# Substitutions in a minibinder against a phage tail terminator

The target is a tail terminator from an unclassified member of the Caudoviricetes.

Target sequence: MDYEKALVRGIGETLALETDVLSWIDPDATGAYSDAQAGLYVGAVPSSPRRAVAMNSYTVAMHPDPIIGVQFHYAAQDPEDLTEMAQAVSDVLEGRWGGMLGSVRLVASAWQSGTPLGQDANGREQRTENYYLTIARSIPNR

Starting binder sequence: SDLSPDLIEYIEFLIRSAEYAMDEIENIDEDDDNAFEEIQENQQIIAIYLQQILRILERYLESQ

Co-folded model of the target and the binder:
Amino acid sequence: MDYEKALVRGIGETLALETDVLSWIDPDATGAYSDAQAGLYVGAVPSSPRRAVAMNSYTVAMHPDPIIGVQFHYAAQDPEDLTEMAQAVSDVLEGRWGGMLGSVRLVASAWQSGTPLGQDANGREQRTENYYLTIARSIPNR
Amino acid sequence: SDLSPDLIEYIEFLIRSAEYAMDEIENIDEDDDNAFEEIQENQQIIAIYLQQILRILERYLESQ
């Protein structure tokens, strides 16, 4: 199983369930985008929405248990929306321990860093934040 | 302590993970060309686990 792909899906589903602000846009699903919430994507932030956030994952360590980094790239025309999206992610992930993120068993999650990026070509303010998540191996043959 | 057994188990898990990285440092051959880099990598891993413990405890204390 690809831990990173499963983790990103689990985070997306959890953020959509536990916040009023974020709507997860499953890259494997078909359907219309929602305008009522900020879209949460995998990969690149799309150019057209007033506000959006995207996730990308990377491996930080594999032993003794995986530590996976997840970078959130926020973009918003209104700085208040930027803060609101980042706070929604923090409310769910900062200091989170135990339980499942989709099919992945979480040990712990914590904010690691963030960087302002200035404006994009459409005048949206941007920033990134990185969270490091430690995952428990739950199946011996993984 | 008012900490739940499950929370204690996860903190202990993180402590054991940090101890593993500390043991890795103790086993590094100081004459190995990669020794300095390996020490730094394990120190960073230890710091990550300790930071995660701190954030869990901060979140718990805020909920009291």
């Amino acid at each position: 199983m690809d831990y990173e792909k499963a983790l990103v899906r689990g985070i997306g589903e959890t953020l959509a369930l536990e916040t009023d602000v974020l709507s997860w846009i499953d890259p494997d699903a078909t359907g219309a985008y929602s305008d009522a919430q900020a879209g949460l994507y995998v990969g690149a932030v799309p150019s057209s929405p007033r506000r959006a956030v995207a996730m990308n994952s990377y491996t930080v360590a594999m032993h003794p248990d995986p530590i996976i980094g997840v970078q959130f790239h926020y973009a918003a025309q209104d700085p208040e929306d930027l803060t609101e999206m980042a706070q929604a992610v923090s409310d769910v992930l900062e200091g989170r321990w135990g339980g499942m993120l989709g099919s992945v068993r979480l040990v712990a999650s914590a904010w690691q860093s963030g960087t302002p990026l200035g404006q994009d070509a459409n005048g949206r303010e941007q920033r990134t934040e990185n969270y490091y998540l430690t995952i428990a191996r739950s199946i011996p043959n993984r | 302590s008012d900490l739940s057994p499950d929370l204690i188990e996860y903190i202990e898990f993180l402590i054991r993970s940090a101890e593993y990285a500390m043991d890795e440092i103790e086993n590094i051959d100081e004459d190995d060309d990669n020794a300095f880099e390996e020490i730094q990598e394990n120190q960073q891993i230890i710091a990550i686990y300790l930071q995660q413990i701190l954030r869990i405890l901060e979140r718990y204390l805020e909920s009291q």

Every structure and effect described here is a computed prediction, unconfirmed by experiment.

## F13R

F13R, in the binder's first helix, ranks far better than the starting design. Phenylalanine rests against target D65 and V107. Arginine keeps the V107 contact, reaches target A136 and forms a salt bridge with D65. A flexible, positive side chain plausibly suits this partly acidic surface better than a rigid ring. The mutant becomes the template, the design on which further substitutions are made and against which they are judged.

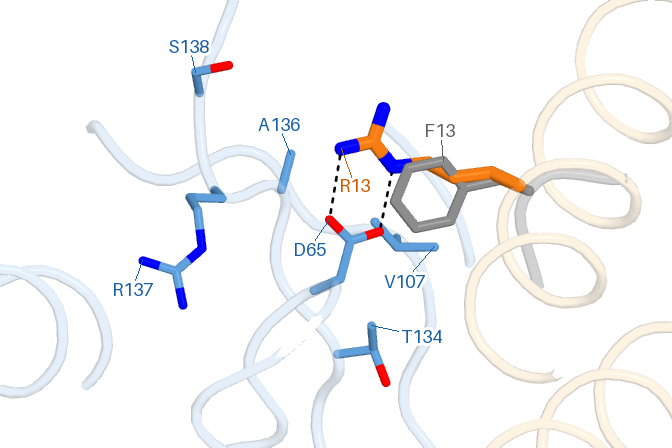
F13R near target D65, V107 and A136, with the old side chain gray, the new one orange and target residues blue. In every panel, a dashed line is a polar contact in that particular model; the text counts only contacts that most of the models share.

## Q52I

In the second helix, Q52I ranks worse than the template. Glutamine touches target A108 and hydrogen-bonds to target T134 and the backbone of Y132. Isoleucine retains only the A108 contact. The lost bonds are the likely cost, since a hydrocarbon cannot satisfy those polar groups. Q52 stays.

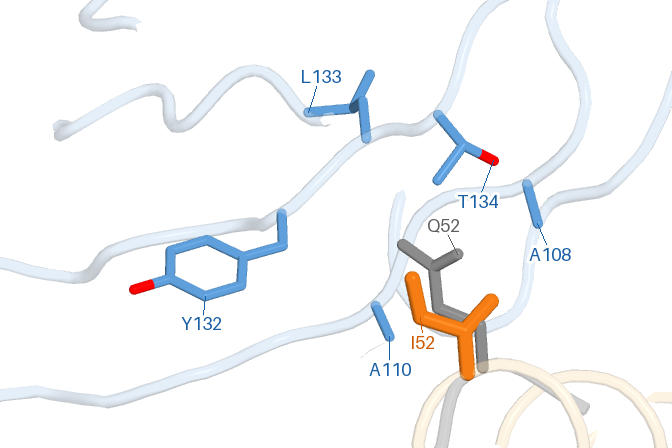
Q52I beside target A108, Y132 and T134.

## R55F

The R55F mutant is predicted to bind much more weakly. This second-helix arginine forms a salt bridge with target E94, hydrogen-bonds to the backbone of target W111 and lies against A110. Phenylalanine preserves just the A110 contact, suggesting that nonpolar bulk cannot replace a polar partner here. R55 is retained.

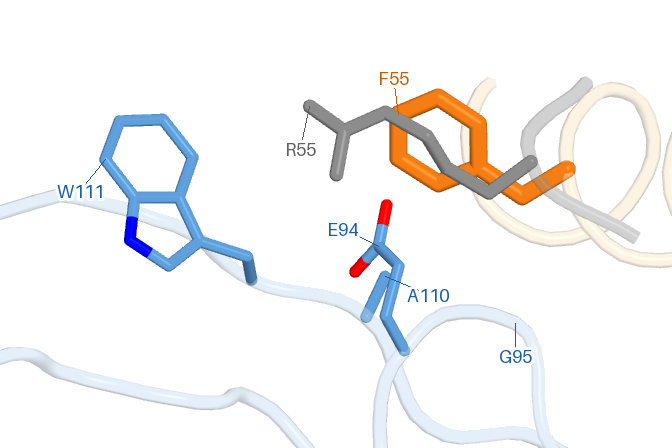
R55F with target E94, A110 and W111.

## S17A and A35I

Together, S17A and A35I leave the ranking essentially unchanged. In the first helix, alanine touches target P64 as serine does, so the hydroxyl appears dispensable. Position 35, in the second helix, makes no lasting target contact with either side chain. Neither substitution is adopted.

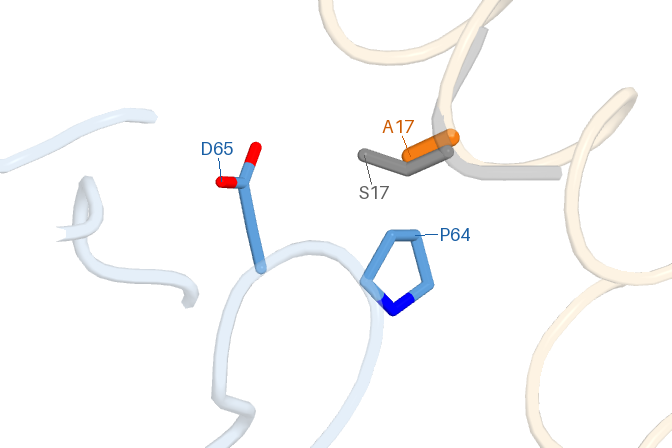
S17A next to target P64 and D65.

## L7V and R13W

Combining L7V and R13W in the first helix gives a mutant that ranks far worse. It has no reliably predicted position on the target, so its contacts cannot be read. In the template, L7 leans on target W97 and R13 pairs with target D65. Valine shortens the former side chain, while tryptophan replaces the latter with a bulky, uncharged ring system. Either could be responsible, and both are discarded.

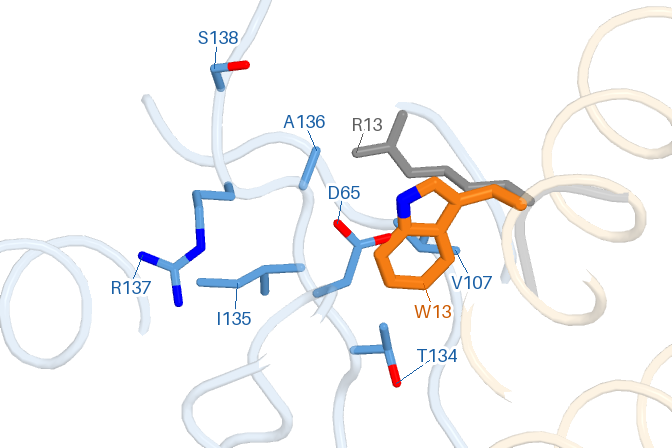
R13W, with the mutant laid onto the template's pose, near target D65, V107 and A136.

## I48M

Predicted binding is weaker with I48M. The isoleucine, in the second helix, sits against target I67 and Y132. Methionine keeps both and extends to target V60, so the contacts do not explain the decline. One possibility is that its more mobile chain costs more to hold in place. The template keeps I48.

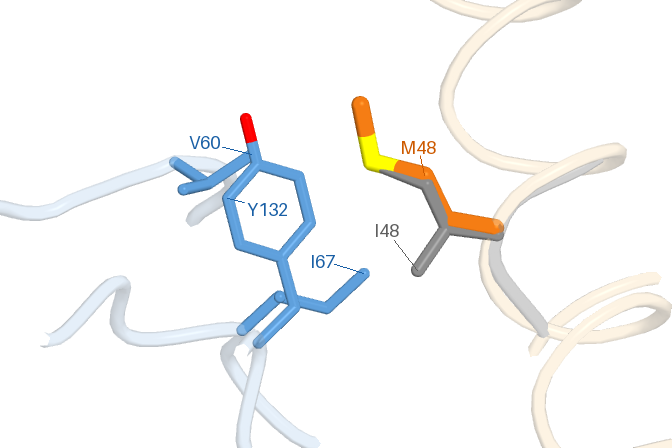
I48M among target V60, I67 and Y132.

## R13M and R55H

The R13M and R55H double mutant ranks about level with the template. Methionine stays against target V107 but gives up the D65 salt bridge and the A136 contact. Histidine keeps target A110, loses the bond to the W111 backbone and hydrogen-bonds to E94 in place of the salt bridge.

Neither salt bridge is therefore indispensable in this combination, although the separate effects are unknown. Flexibility may matter as much as charge at position 13, and histidine offers E94 a polar partner that phenylalanine cannot. The template is unchanged.

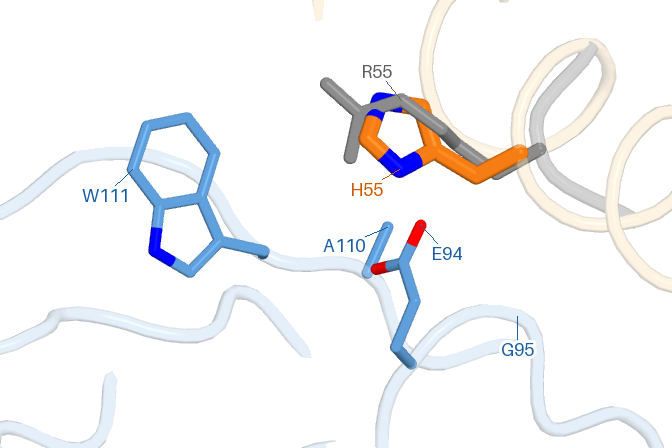
R55H beside target E94, A110 and W111.

## Q52K

With Q52K, the design ranks far worse. No dependable bound arrangement emerges. Glutamine's amide can both donate and accept hydrogen bonds at target Y132 and T134, whereas lysine only donates and brings a charge into this largely uncharged site. Alongside Q52I, this suggests a need for the neutral amide, which stays.

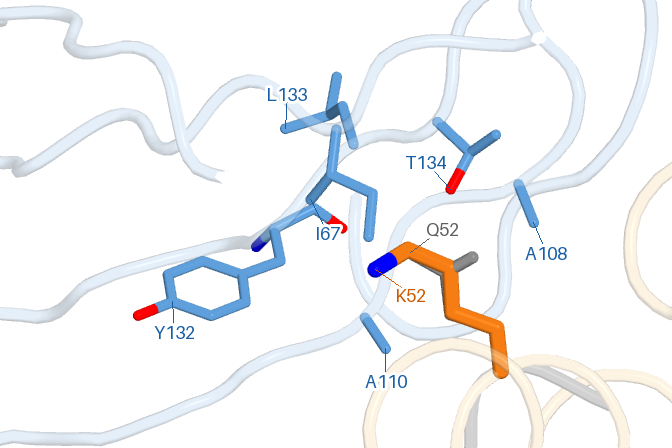
Q52K near target A108, Y132 and T134.

## I56D

I56D, in the second helix, is predicted to bind far more weakly. Aspartate still touches target W97, as isoleucine does, but a carboxylate is a poor match for that nonpolar ring and is costly to strip of water. Elsewhere, binder D6 loses W97, among other lost contacts, and a new salt bridge between binder E9 and target R105 does not compensate. The substitution is dropped.

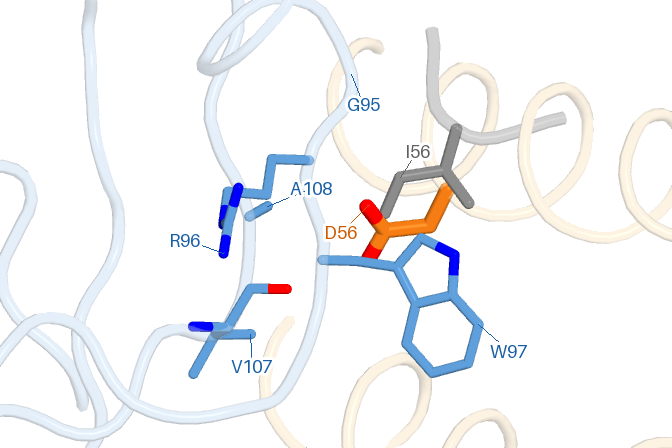
I56D alongside target G95, W97 and A108.

## Y49R

The second-helix substitution Y49R ranks better. Tyrosine contacts target P64, I67 and T134 and hydrogen-bonds to the backbone of D65. Arginine gives up some of that packing but retains I67 and bonds to the backbone of both H63 and D65. Its guanidinium group is well suited to engaging several carbonyl oxygens along a loop, which probably accounts for the gain. This mutant is the new template.

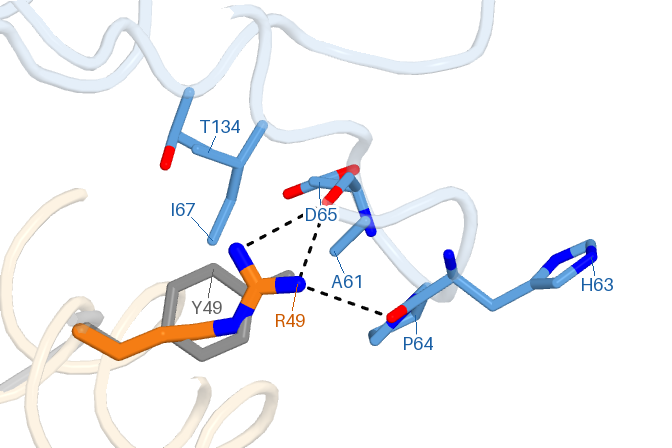
Y49R with target H63, P64, D65 and I67.

## N42R

N42R makes no appreciable difference to the ranking. Neither asparagine nor arginine holds a contact with the target from this part of the second helix, so the added charge has no evident partner. The template retains N42.

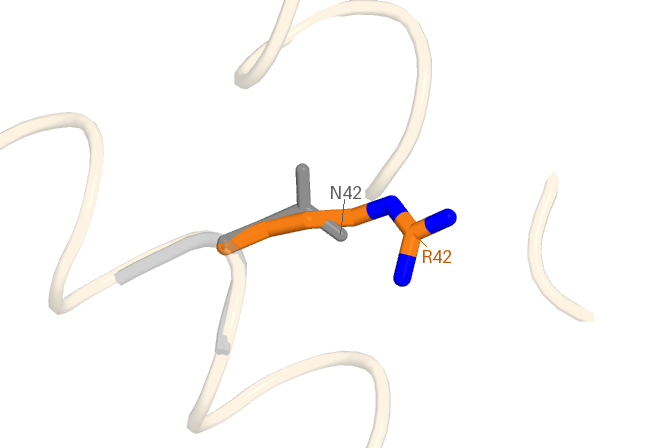
N42R, with no target residue close enough to be drawn.

## L14Y

Predicted binding is much weaker for L14Y, in the first helix. The mutant cannot be placed on the target with confidence. Leucine fits against target V107, A108 and T134, and a longer, rigid tyrosine may simply have no room there. L14 remains.

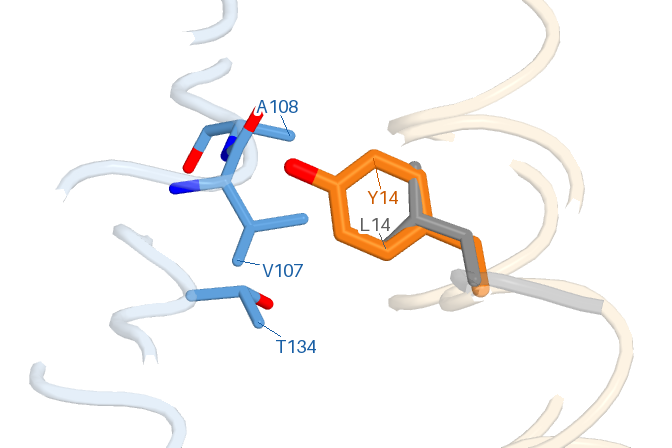
L14Y, with the mutant laid onto the template's pose, beside target V107, A108 and T134.

## D6E

The D6E mutant ranks much the same as the template. Both acids touch target W97 from near the start of the first helix, and the extra methylene brings no new partner. The substitution is not carried forward.

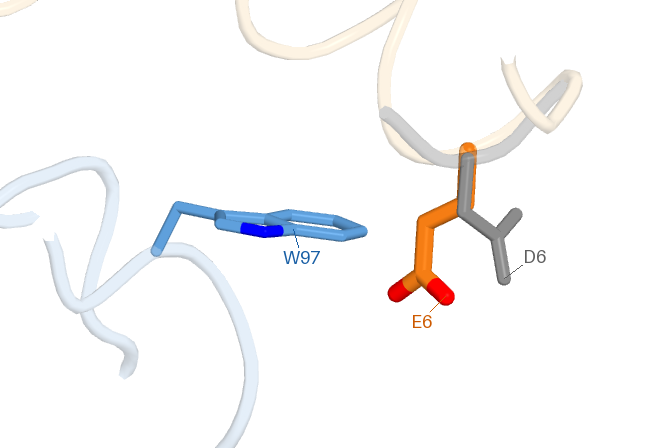
D6E next to target W97.

## S17D

S17D has little effect on predicted binding. Aspartate preserves serine's contact with target P64 and also meets target D65, bringing like charges together. The contacts do not show why this is tolerated, though water may screen the repulsion. Serine is kept.

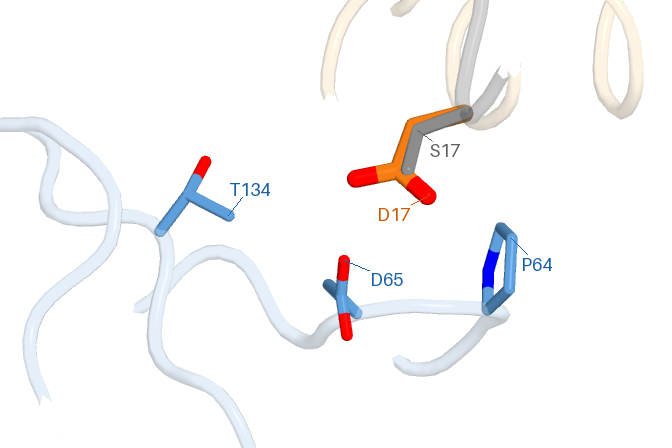
S17D near target P64 and D65.

## Y20E and I45A

Y20E paired with I45A ranks worse. In the first helix, tyrosine covers target H63 and P64, while glutamate reaches only P64. In the second, isoleucine rests on target A61, while alanine merely grazes A61 and I67. Both substitutions remove nonpolar surface from the same end of the interface, but their shares of the loss cannot be separated. Neither is kept.

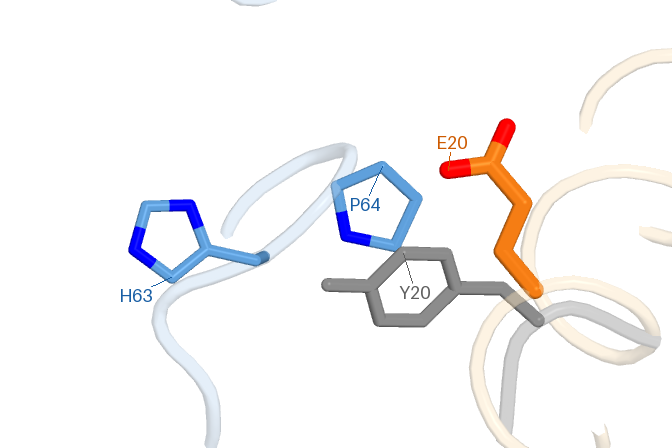
Y20E beside target H63 and P64.

## S4P and Y10A

The mutant carrying S4P and Y10A is predicted to bind more tightly. Serine 4, in the loop before the first helix, only brushes target W97, and proline makes no persistent contact. At position 10, in the helix itself, tyrosine lies against target W97 and G98, whereas alanine touches V107. Binder E9 gains a salt bridge with target R105, R13 reaches A136 and I56 meets G95, although L14 loses A108.

Removing the ring may let the helix settle differently, and proline may steady its start, but neither substitution is tested alone. Both enter the template.

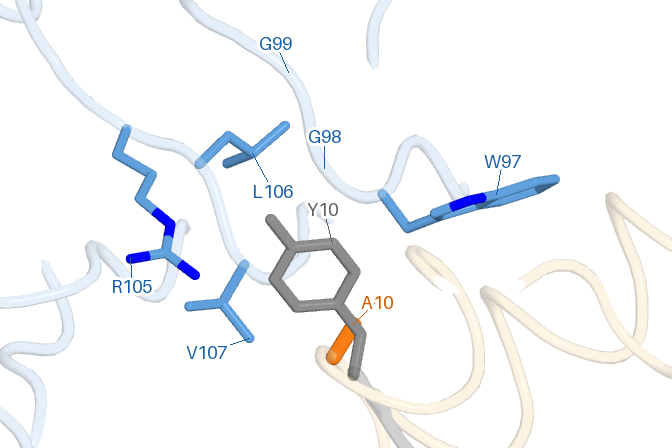
Y10A with target W97, G98, R105 and V107.

## R13Y and I45V

R13Y with I45V ranks worse than the template. Tyrosine keeps target V107 and A136 but exchanges the D65 salt bridge for a hydrogen bond. Valine only skims target A61 and I67, where isoleucine sits against A61. The salt bridge from binder E9 to target R105 also disappears, as do the A10 contact with V107 and the R49 bond to H63. The result echoes earlier mutants with a ring at 13 or a smaller residue at 45, without isolating either. Both are set aside.

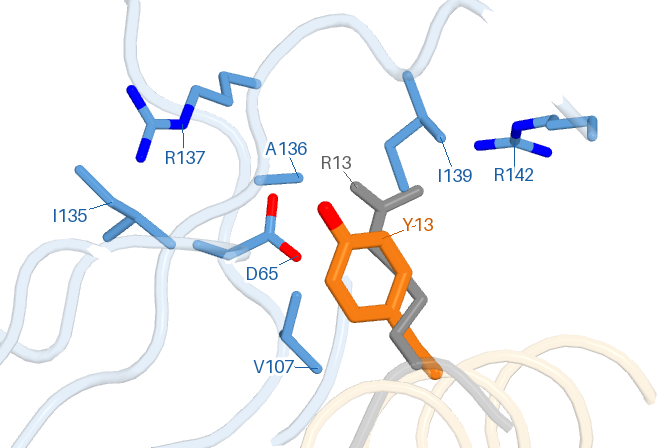
R13Y near target D65, V107 and A136.

## The final design

The best design combines S4P, Y10A, F13R and Y49R. It ranks far better than the start, and its interface is predicted with confidence.

Final binder sequence: SDLPPDLIEAIERLIRSAEYAMDEIENIDEDDDNAFEEIQENQQIIAIRLQQILRILERYLESQ

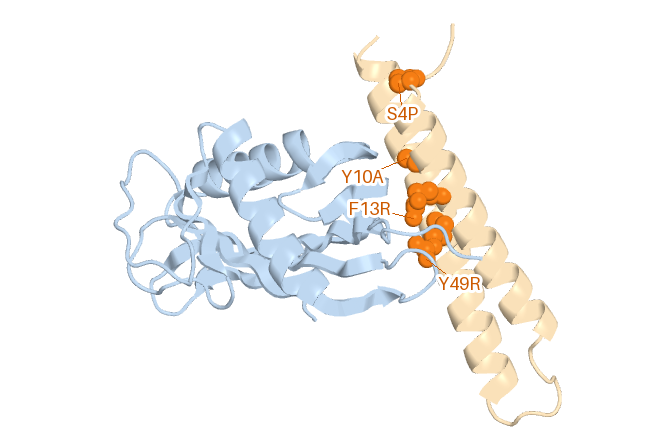
The whole final complex, with the target pale blue, the binder pale orange and side chains that differ from the start as orange spheres.

## What this target wants from a binder

The predictions favor compact nonpolar side chains against the target's strands: binder L14 at V107 and T134, I48 at I67 and Y132, and I56 at W97, which L7 also touches. Tyrosine at 14, methionine at 48 and aspartate at 56 are best avoided. Alanine is favored at 10, at least in company with P4.

Polar positions need well-matched partners. Binder Q52 supplies a neutral amide to target Y132 and T134 that neither isoleucine nor lysine replaces. Position 55 appears to need a hydrogen-bond donor for target E94, with arginine preferred to phenylalanine and histidine tolerated alongside M13.

At the target loop from H63 to D65, the predictions favor arginine at binder position 49 to engage the backbone, and a long, flexible residue at 13, where arginine pairs with D65 and every design with an aromatic residue ranks below its arginine counterpart. Y20 and I45 are worth preserving nearby, though the evidence comes only from paired substitutions. Positions 6, 17, 35 and 42 tolerate the changes tried but show no predicted gain.